# Substitutions in an antibody Fv directed at a Pseudomonas rhodanese domain-containing protein

Target, a rhodanese domain-containing protein from Pseudomonas: MPPIFLALSFFSVAATAAEVDQQAAVAALEKPQAVLIGIDTRETFADSALPDTRHLSLEDVTTKVPEVAPDKNTPIVLYAASARRSSIAQDSLTALGYRQVINGGSYYGLKKALQQDEAQN

Starting Fv: VH: EVQLVESGGGLVQPGGSLKLSCAASGFTISGSVMNWVRQAPGKGLEWVARIERYEGIIDTYYADSVKDRFTISRDDSKNTAYLQMNNLKTEDTAVYYCARTQVLYYSYFDYWGQGTLVTVSS VL: QTVVTQEPSLTVSPGGTVTLTCGSSTGAIRTLYSANWVQQKPGQAPRGLIGSTSYRVSGTPARFSGSLLGGKAALTLSGVQPEDEAEYYCLLDRVSYTVFGGGTKLTVL

Structure prediction before any mutation:
Amino acid sequence: MPPIFLALSFFSVAATAAEVDQQAAVAALEKPQAVLIGIDTRETFADSALPDTRHLSLEDVTTKVPEVAPDKNTPIVLYAASARRSSIAQDSLTALGYRQVINGGSYYGLKKALQQDEAQN
Amino acid sequence: EVQLVESGGGLVQPGGSLKLSCAASGFTISGSVMNWVRQAPGKGLEWVARIERYEGIIDTYYADSVKDRFTISRDDSKNTAYLQMNNLKTEDTAVYYCARTQVLYYSYFDYWGQGTLVTVSS
Amino acid sequence: QTVVTQEPSLTVSPGGTVTLTCGSSTGAIRTLYSANWVQQKPGQAPRGLIGSTSYRVSGTPARFSGSLLGGKAALTLSGVQPEDEAEYYCLLDRVSYTVFGGGTKLTVL
């Protein structure tokens, strides 16, 4: 392996699909076919969601995702009550063959990033 | 049966204040996204304010035209939303509706009240 | 400031088909900027018809359908009835605000 690739591998060792990337999440949601999924974001129906969120439980995400994103090239942005849950869901969907699964992190983290984008556009 | 009933409208002079109420029945307002939307005479609908909750935290949003003058709030024990309107202007003259937004699997406005008229004039 | 643009008025014969459009000044309608449609008949309170671009609210007749056309939201009425004469508002529900279009007055003649 060339030394250049080893240096790049060192920088990317911690940059797995499980890492939160709010900038990528905001950019992905600009795509017309993107799907926004909230993982365990509602313990009851008492909580709000980001606009156009498809609410799925972590237990159901792999069986239910074909209903909201049947094409595995669909950009999927995930958020959850915790970054741990959104990371688990990201890994599960990636293992299922989805090619563009972006971890948006927490509800408020992604909400803040989207609000900043709204102010600039 | 779901119902939203607005009250508290009336005639007020410029610079005055009013507090509108939206009494809800058939659902729990604490678990809902609630909006105020107004319609000036002969004009279209204009969004005014929204109140929502996530994990115990209340968030509120306002149209620029009313920011710093209007405050949306709710009292869950009374199942009622409110709009406190201060420093009223003649351009605030409108019928004020409250409306629920559903945000679970789809986002949509489902229920609207009948409206309450606010007239701001000298 | 986002502006939502609708045709000011349209006319359709009973039984006909008409499509109302909804455009946004901030770009194409998409997932986070999906359109909602609200009907208001003369002298009445508004009523929700469509959410998330294409979802029919409970009680919305099947002759109403929502879709995307060329980056705009579209409300299509097929087999229009006289009682469909109303004003139709498009709105975008954003994270920090909601914005209504100017409304389309539909006349059924």

Structures and outcomes were computed rather than measured, with each substitution judged by the score of a predicted interface. Numbering is sequential along each chain; H: and L: mark the heavy and light chains, and unprefixed residues belong to the target.

The site comprised a target segment spanning F45 to R54, a helix spanning Y107 to E118, and a patch near L29. CDR-H2 bridged the segment and the helix, with CDR-H3 beside F45 and R54, CDR-L1 near L29 and D52, and CDR-L3 along the helix. Each mutant was compared with the parent, the best design up to that point.

## CDR-H2 at Y107 and Y108

H:Y54→A weakened predicted binding. The tyrosine had rested against D47, Y107 and Y108. Alanine kept the Y107 contact and the backbone hydrogen bond to Y108, but lost the remaining packing, suggesting that the ring contributed useful surface.

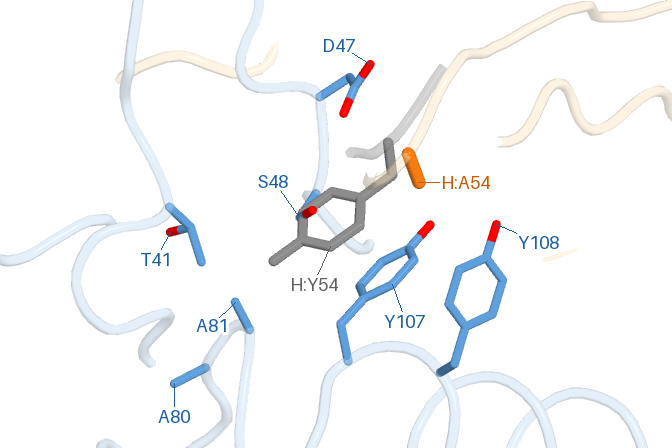
H:Y54→A near D47, Y107 and Y108, with the old side chain gray, the new one orange and target residues blue. The close-ups each come from a single predicted structure, whose polar contacts are dashed; the text follows the consensus of the predictions, so the two can differ.

H:E52→D + H:Y54→W + H:Y106→N gave a far poorer predicted binder, which could not be placed reliably on the target. In the parent, H:E52 formed a salt bridge with K111, and H:Y106 of CDR-H3 lay against R54. Shortening these side chains may have disrupted those interactions, although their effects could not be separated from that of tryptophan.

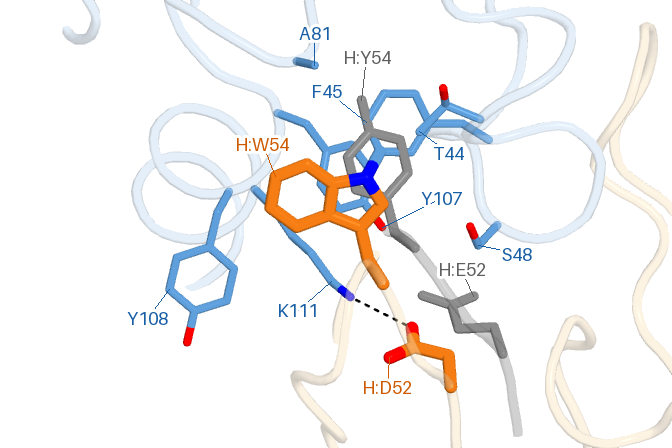
H:Y54→W + H:E52→D near S48, Y107, Y108 and K111.

With H:Y54→L alone, the modelled interface deteriorated sharply, leaving no dependable pose. Because leucine fared worse than the smaller alanine, lost bulk was an insufficient explanation. Its branched shape may have fitted poorly where a flat ring had been.

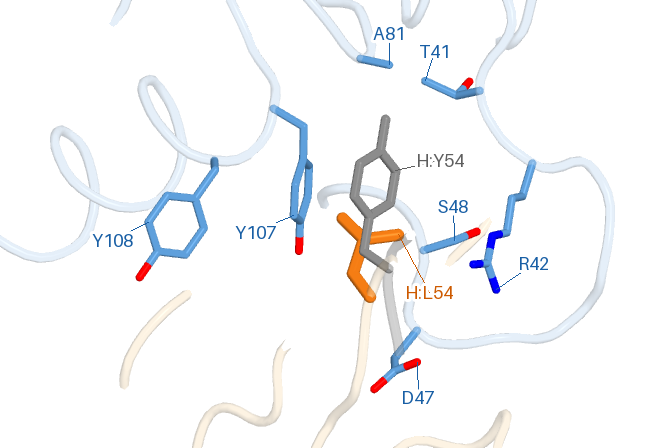
H:Y54→L near D47, A81, Y107 and Y108.

## CDR-H1, CDR-H2 and CDR-L1

H:V33→P, in CDR-H1, strengthened predicted binding and was carried forward. Both residues only grazed S48, but H:G31 gained a backbone hydrogen bond with F45 and L:T31 gained one with P32, while H:E52 lost its packing against S48. Proline restricts backbone motion, so the benefit may have come through loop shape.

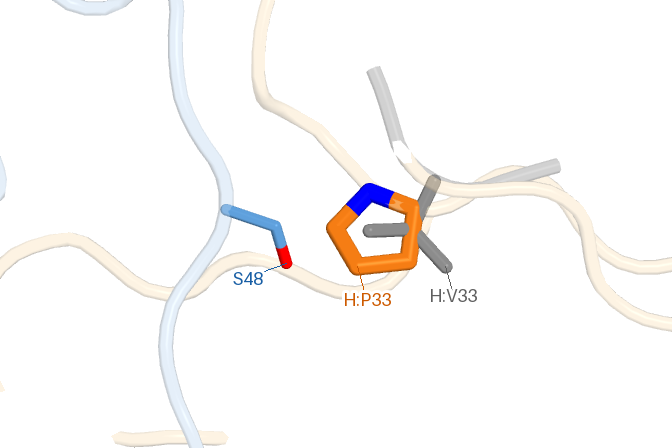
H:V33→P beside S48.

H:Y54→W + L:T26→P + L:T31→V was inferior by the score. Tryptophan contacted S48, Y107 and Y108, but the backbone hydrogen bond to Y108 disappeared. In CDR-L1, proline gave up a marginal contact with N121, and valine exchanged the threonine's hydrogen bonding to P32 and contact with A34 for packing against L29. Lost hydrogen bonds plausibly contributed, though no substitution was isolated.

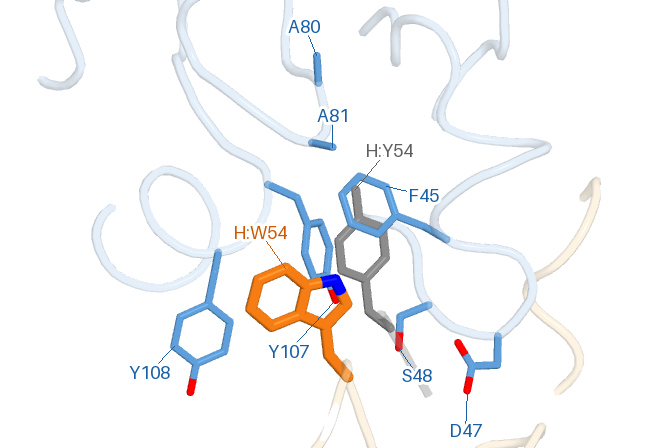
H:Y54→W near S48, Y107 and Y108.

The H:G56→L mutant was predicted to bind worse. This CDR-H2 glycine had only brushed D47, and leucine found no stable partner. The H:G31 hydrogen bond with F45 and the H:Y106 packing against R54 were lost, perhaps because the loop needed glycine's conformational freedom to seat the Fv.

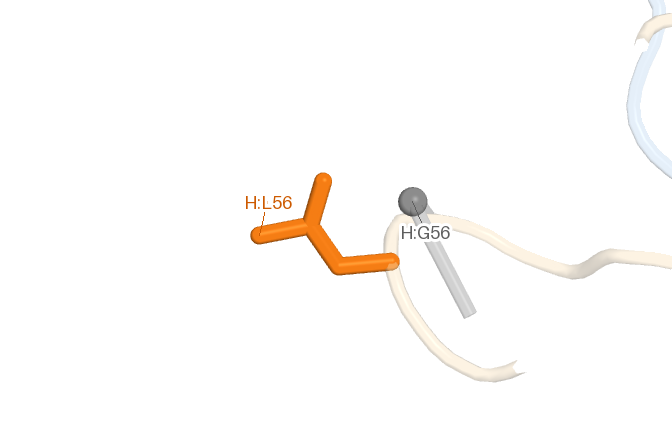
H:G56→L, with no target residue near enough to be drawn.

## CDR-H3 and the surrounding loops

H:Y54→F + H:V103→T + L:L32→G improved the modelled interface and became the parent. Phenylalanine preserved the interactions with Y107 and Y108 and contacted A81 instead of D47. In CDR-H3, threonine replaced valine's R42 contacts with hydrogen bonds to the D47 backbone and, through its own backbone, to H55. In CDR-L1, glycine traded leucine's L29 packing for a backbone hydrogen bond to D52. Any of these changes could have supplied the gain.

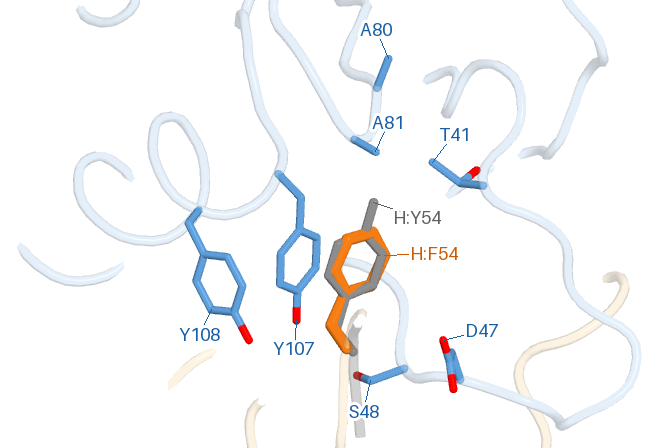
H:Y54→F near A81, Y107 and Y108.

H:L104→F left predicted binding essentially unchanged and was not retained. Both side chains lay against R42. H:R53 gained contacts with A46 while H:T103 lost its hydrogen bond to D47, and the larger ring apparently offered no net advantage.

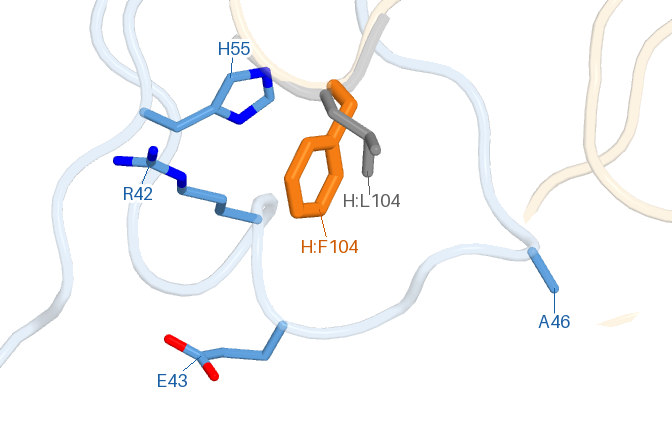
H:L104→F near R42, A46 and H55.

For H:F54→Y + H:S107→T + L:Y33→E, predicted binding was much weaker. The restored tyrosine lacked phenylalanine's A81 contact and backbone hydrogen bond to Y108. H:T107 reached P51 and the D52 backbone, whereas serine had made no steady contact. L:E33 lost the tyrosine's backbone hydrogen bond to D52 and brought a negative charge near that aspartate, making repulsion one possible cause.

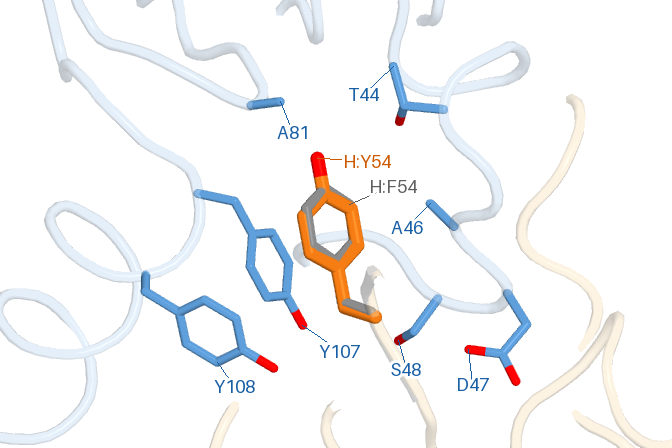
H:F54→Y near A81, Y107 and Y108.

## The K111 helix and the P51–D52 loop

H:E52→G + H:I57→L + L:G32→E was far inferior by the score, and its placement was uncertain. Glycine removed the carboxylate that had engaged S48 and K111, while leucine reshaped a side chain that had touched Y108. Glutamate added bulk and like charge where L:G32 had bonded to D52. Each was a plausible liability.

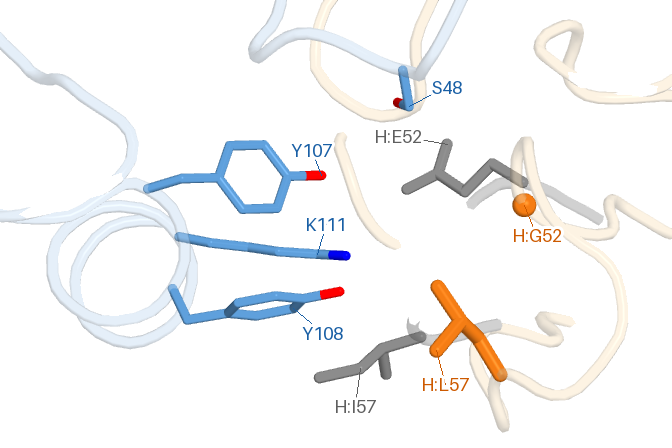
H:E52→G + H:I57→L near S48, Y108 and K111, with the mutant superimposed on the parent's pose.

H:F54→W + L:Y97→F scored about level with the parent, which was kept. Tryptophan extended the packing to T41, D47 and S48 but lacked the backbone hydrogen bond to Y108. In CDR-L3, phenylalanine contacted E118 as tyrosine had, suggesting that the hydroxyl was dispensable.

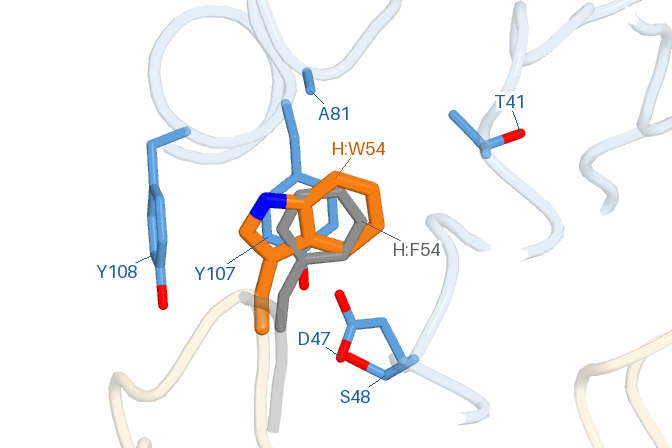
H:F54→W among T41, D47, S48, A81, Y107 and Y108.

H:F54→M + H:D59→Y + L:S34→Y was predicted to bind far worse, and no reliable complex emerged. The substitutions removed the ring beside Y107, eliminated the aspartate that had bonded to Y108 and K111, and enlarged a small residue next to P51 and D52. Lost charge pairing, poorer packing or crowding could have been responsible.

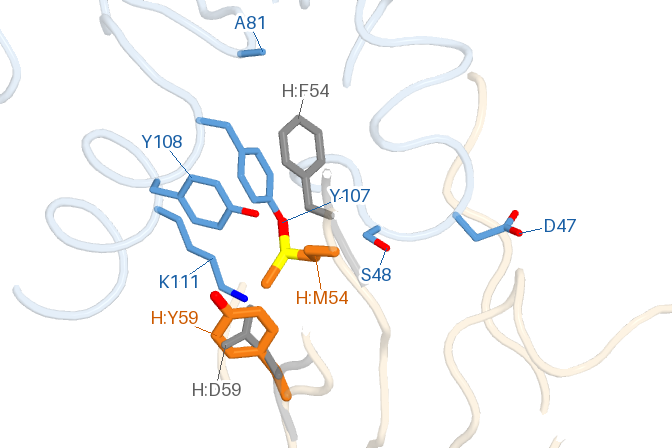
H:F54→M + H:D59→Y near Y107, Y108 and K111.

The modelled interface of H:G31→L + L:G32→P + L:Y97→E deteriorated greatly. H:L31 touched A46, whereas glycine had skimmed D47. L:P32 settled against L29, P51 and L114 but, having no backbone NH, lost the hydrogen bond to D52. L:E97 lost the tyrosine's contact with E118, possibly through repulsion. The added nonpolar contacts evidently did not compensate.

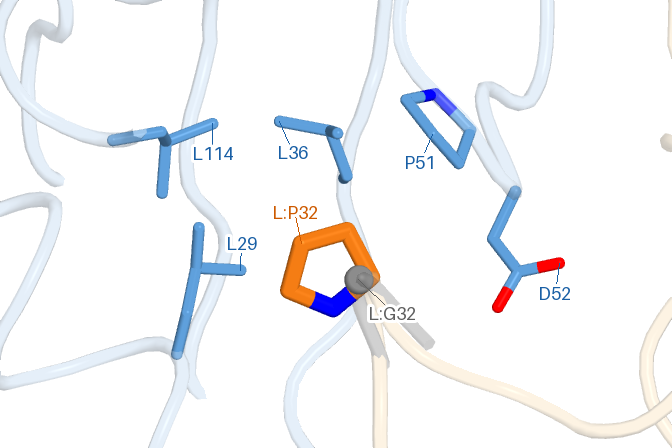
L:G32→P near L29, P51, D52 and L114.

H:E52→H + H:D59→V + L:V95→Q produced a much poorer predicted binder with no trustworthy pose. The acidic partners of K111 were removed together. In addition, polar glutamine replaced a CDR-L3 valine nestled among P51, K111, L114, Q115 and E118, so both electrostatics and packing may have suffered.

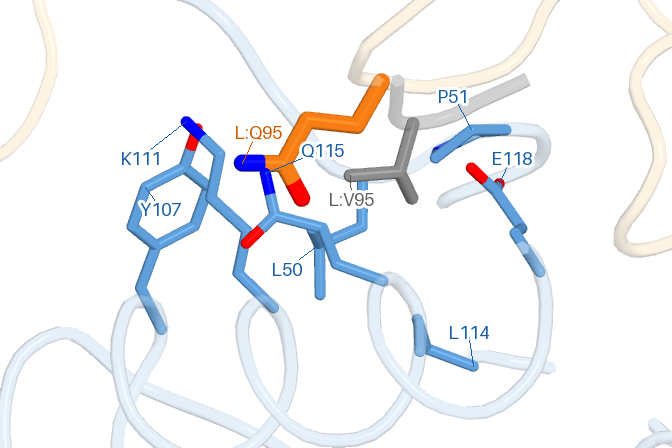
L:V95→Q near P51, K111, L114, Q115 and E118, with the mutant superimposed on the parent's pose.

## CDR-H3 at R42 and D52–H55

H:Y105→D + H:S107→T was superior by the score and was retained. Tyrosine had simply leaned against R42, whereas aspartate formed salt bridges with R42 and R54, contacted H55 and hydrogen-bonded to its backbone. Threonine added a hydrogen bond to the D52 backbone, and H:T103 shifted from D47 and H55 to A49. Charge complementarity was a plausible explanation, but neither substitution was tested alone.

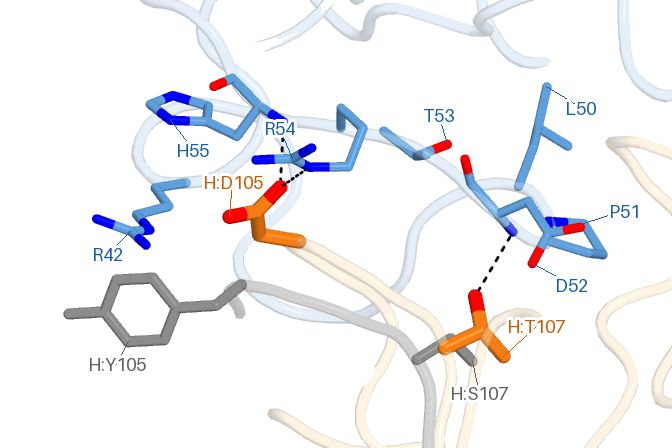
H:Y105→D + H:S107→T near R42, D52, R54 and H55.

## The whole interface

The best design carried H:V33→P + H:Y54→F + H:V103→T + H:Y105→D + H:S107→T + L:L32→G, and its predicted binding was far stronger than that of the starting Fv.

Final Fv: VH: EVQLVESGGGLVQPGGSLKLSCAASGFTISGSPMNWVRQAPGKGLEWVARIERFEGIIDTYYADSVKDRFTISRDDSKNTAYLQMNNLKTEDTAVYYCARTQTLDYTYFDYWGQGTLVTVSS VL: QTVVTQEPSLTVSPGGTVTLTCGSSTGAIRTGYSANWVQQKPGQAPRGLIGSTSYRVSGTPARFSGSLLGGKAALTLSGVQPEDEAEYYCLLDRVSYTVFGGGTKLTVL

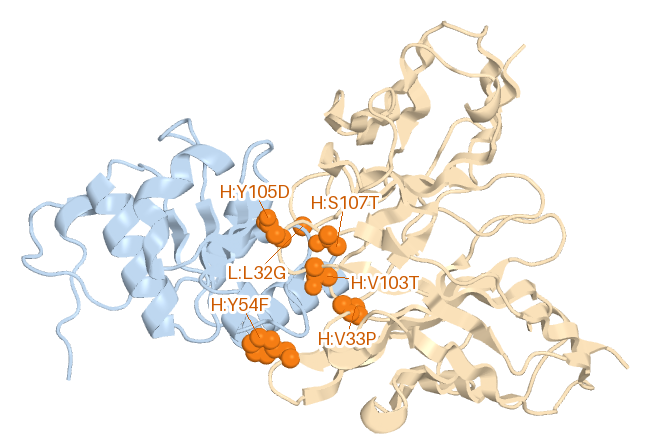
The final complex, with the target pale blue, the Fv pale orange and side chains that differ from the start as orange spheres.

Along the helix, the predictions favored acidic H:E52 and H:D59 facing K111, a compact hydrophobic L:V95, and an aromatic ring such as H:F54 beside Y107 and Y108. Along the R42–H55 stretch, they favored acidic H:D105 facing the arginines, small polar H:T103 and H:T107 for backbone hydrogen bonding, and small L:G32 and L:S34 beside D52. Most of these preferences were inferred from combined substitutions, whereas single mutants supported the ring at heavy-chain position 54 and the probable loop-shaping residues H:P33 and H:G56. The salt bridges from H:R53 to D47 and L:R94 to E118 were present at both start and finish but went untested.

The predictions disfavored aliphatic replacements for the ring at heavy-chain position 54, leucine in place of H:G56, and combinations that removed the acidic partners of K111 or placed glutamate near D52 or E118.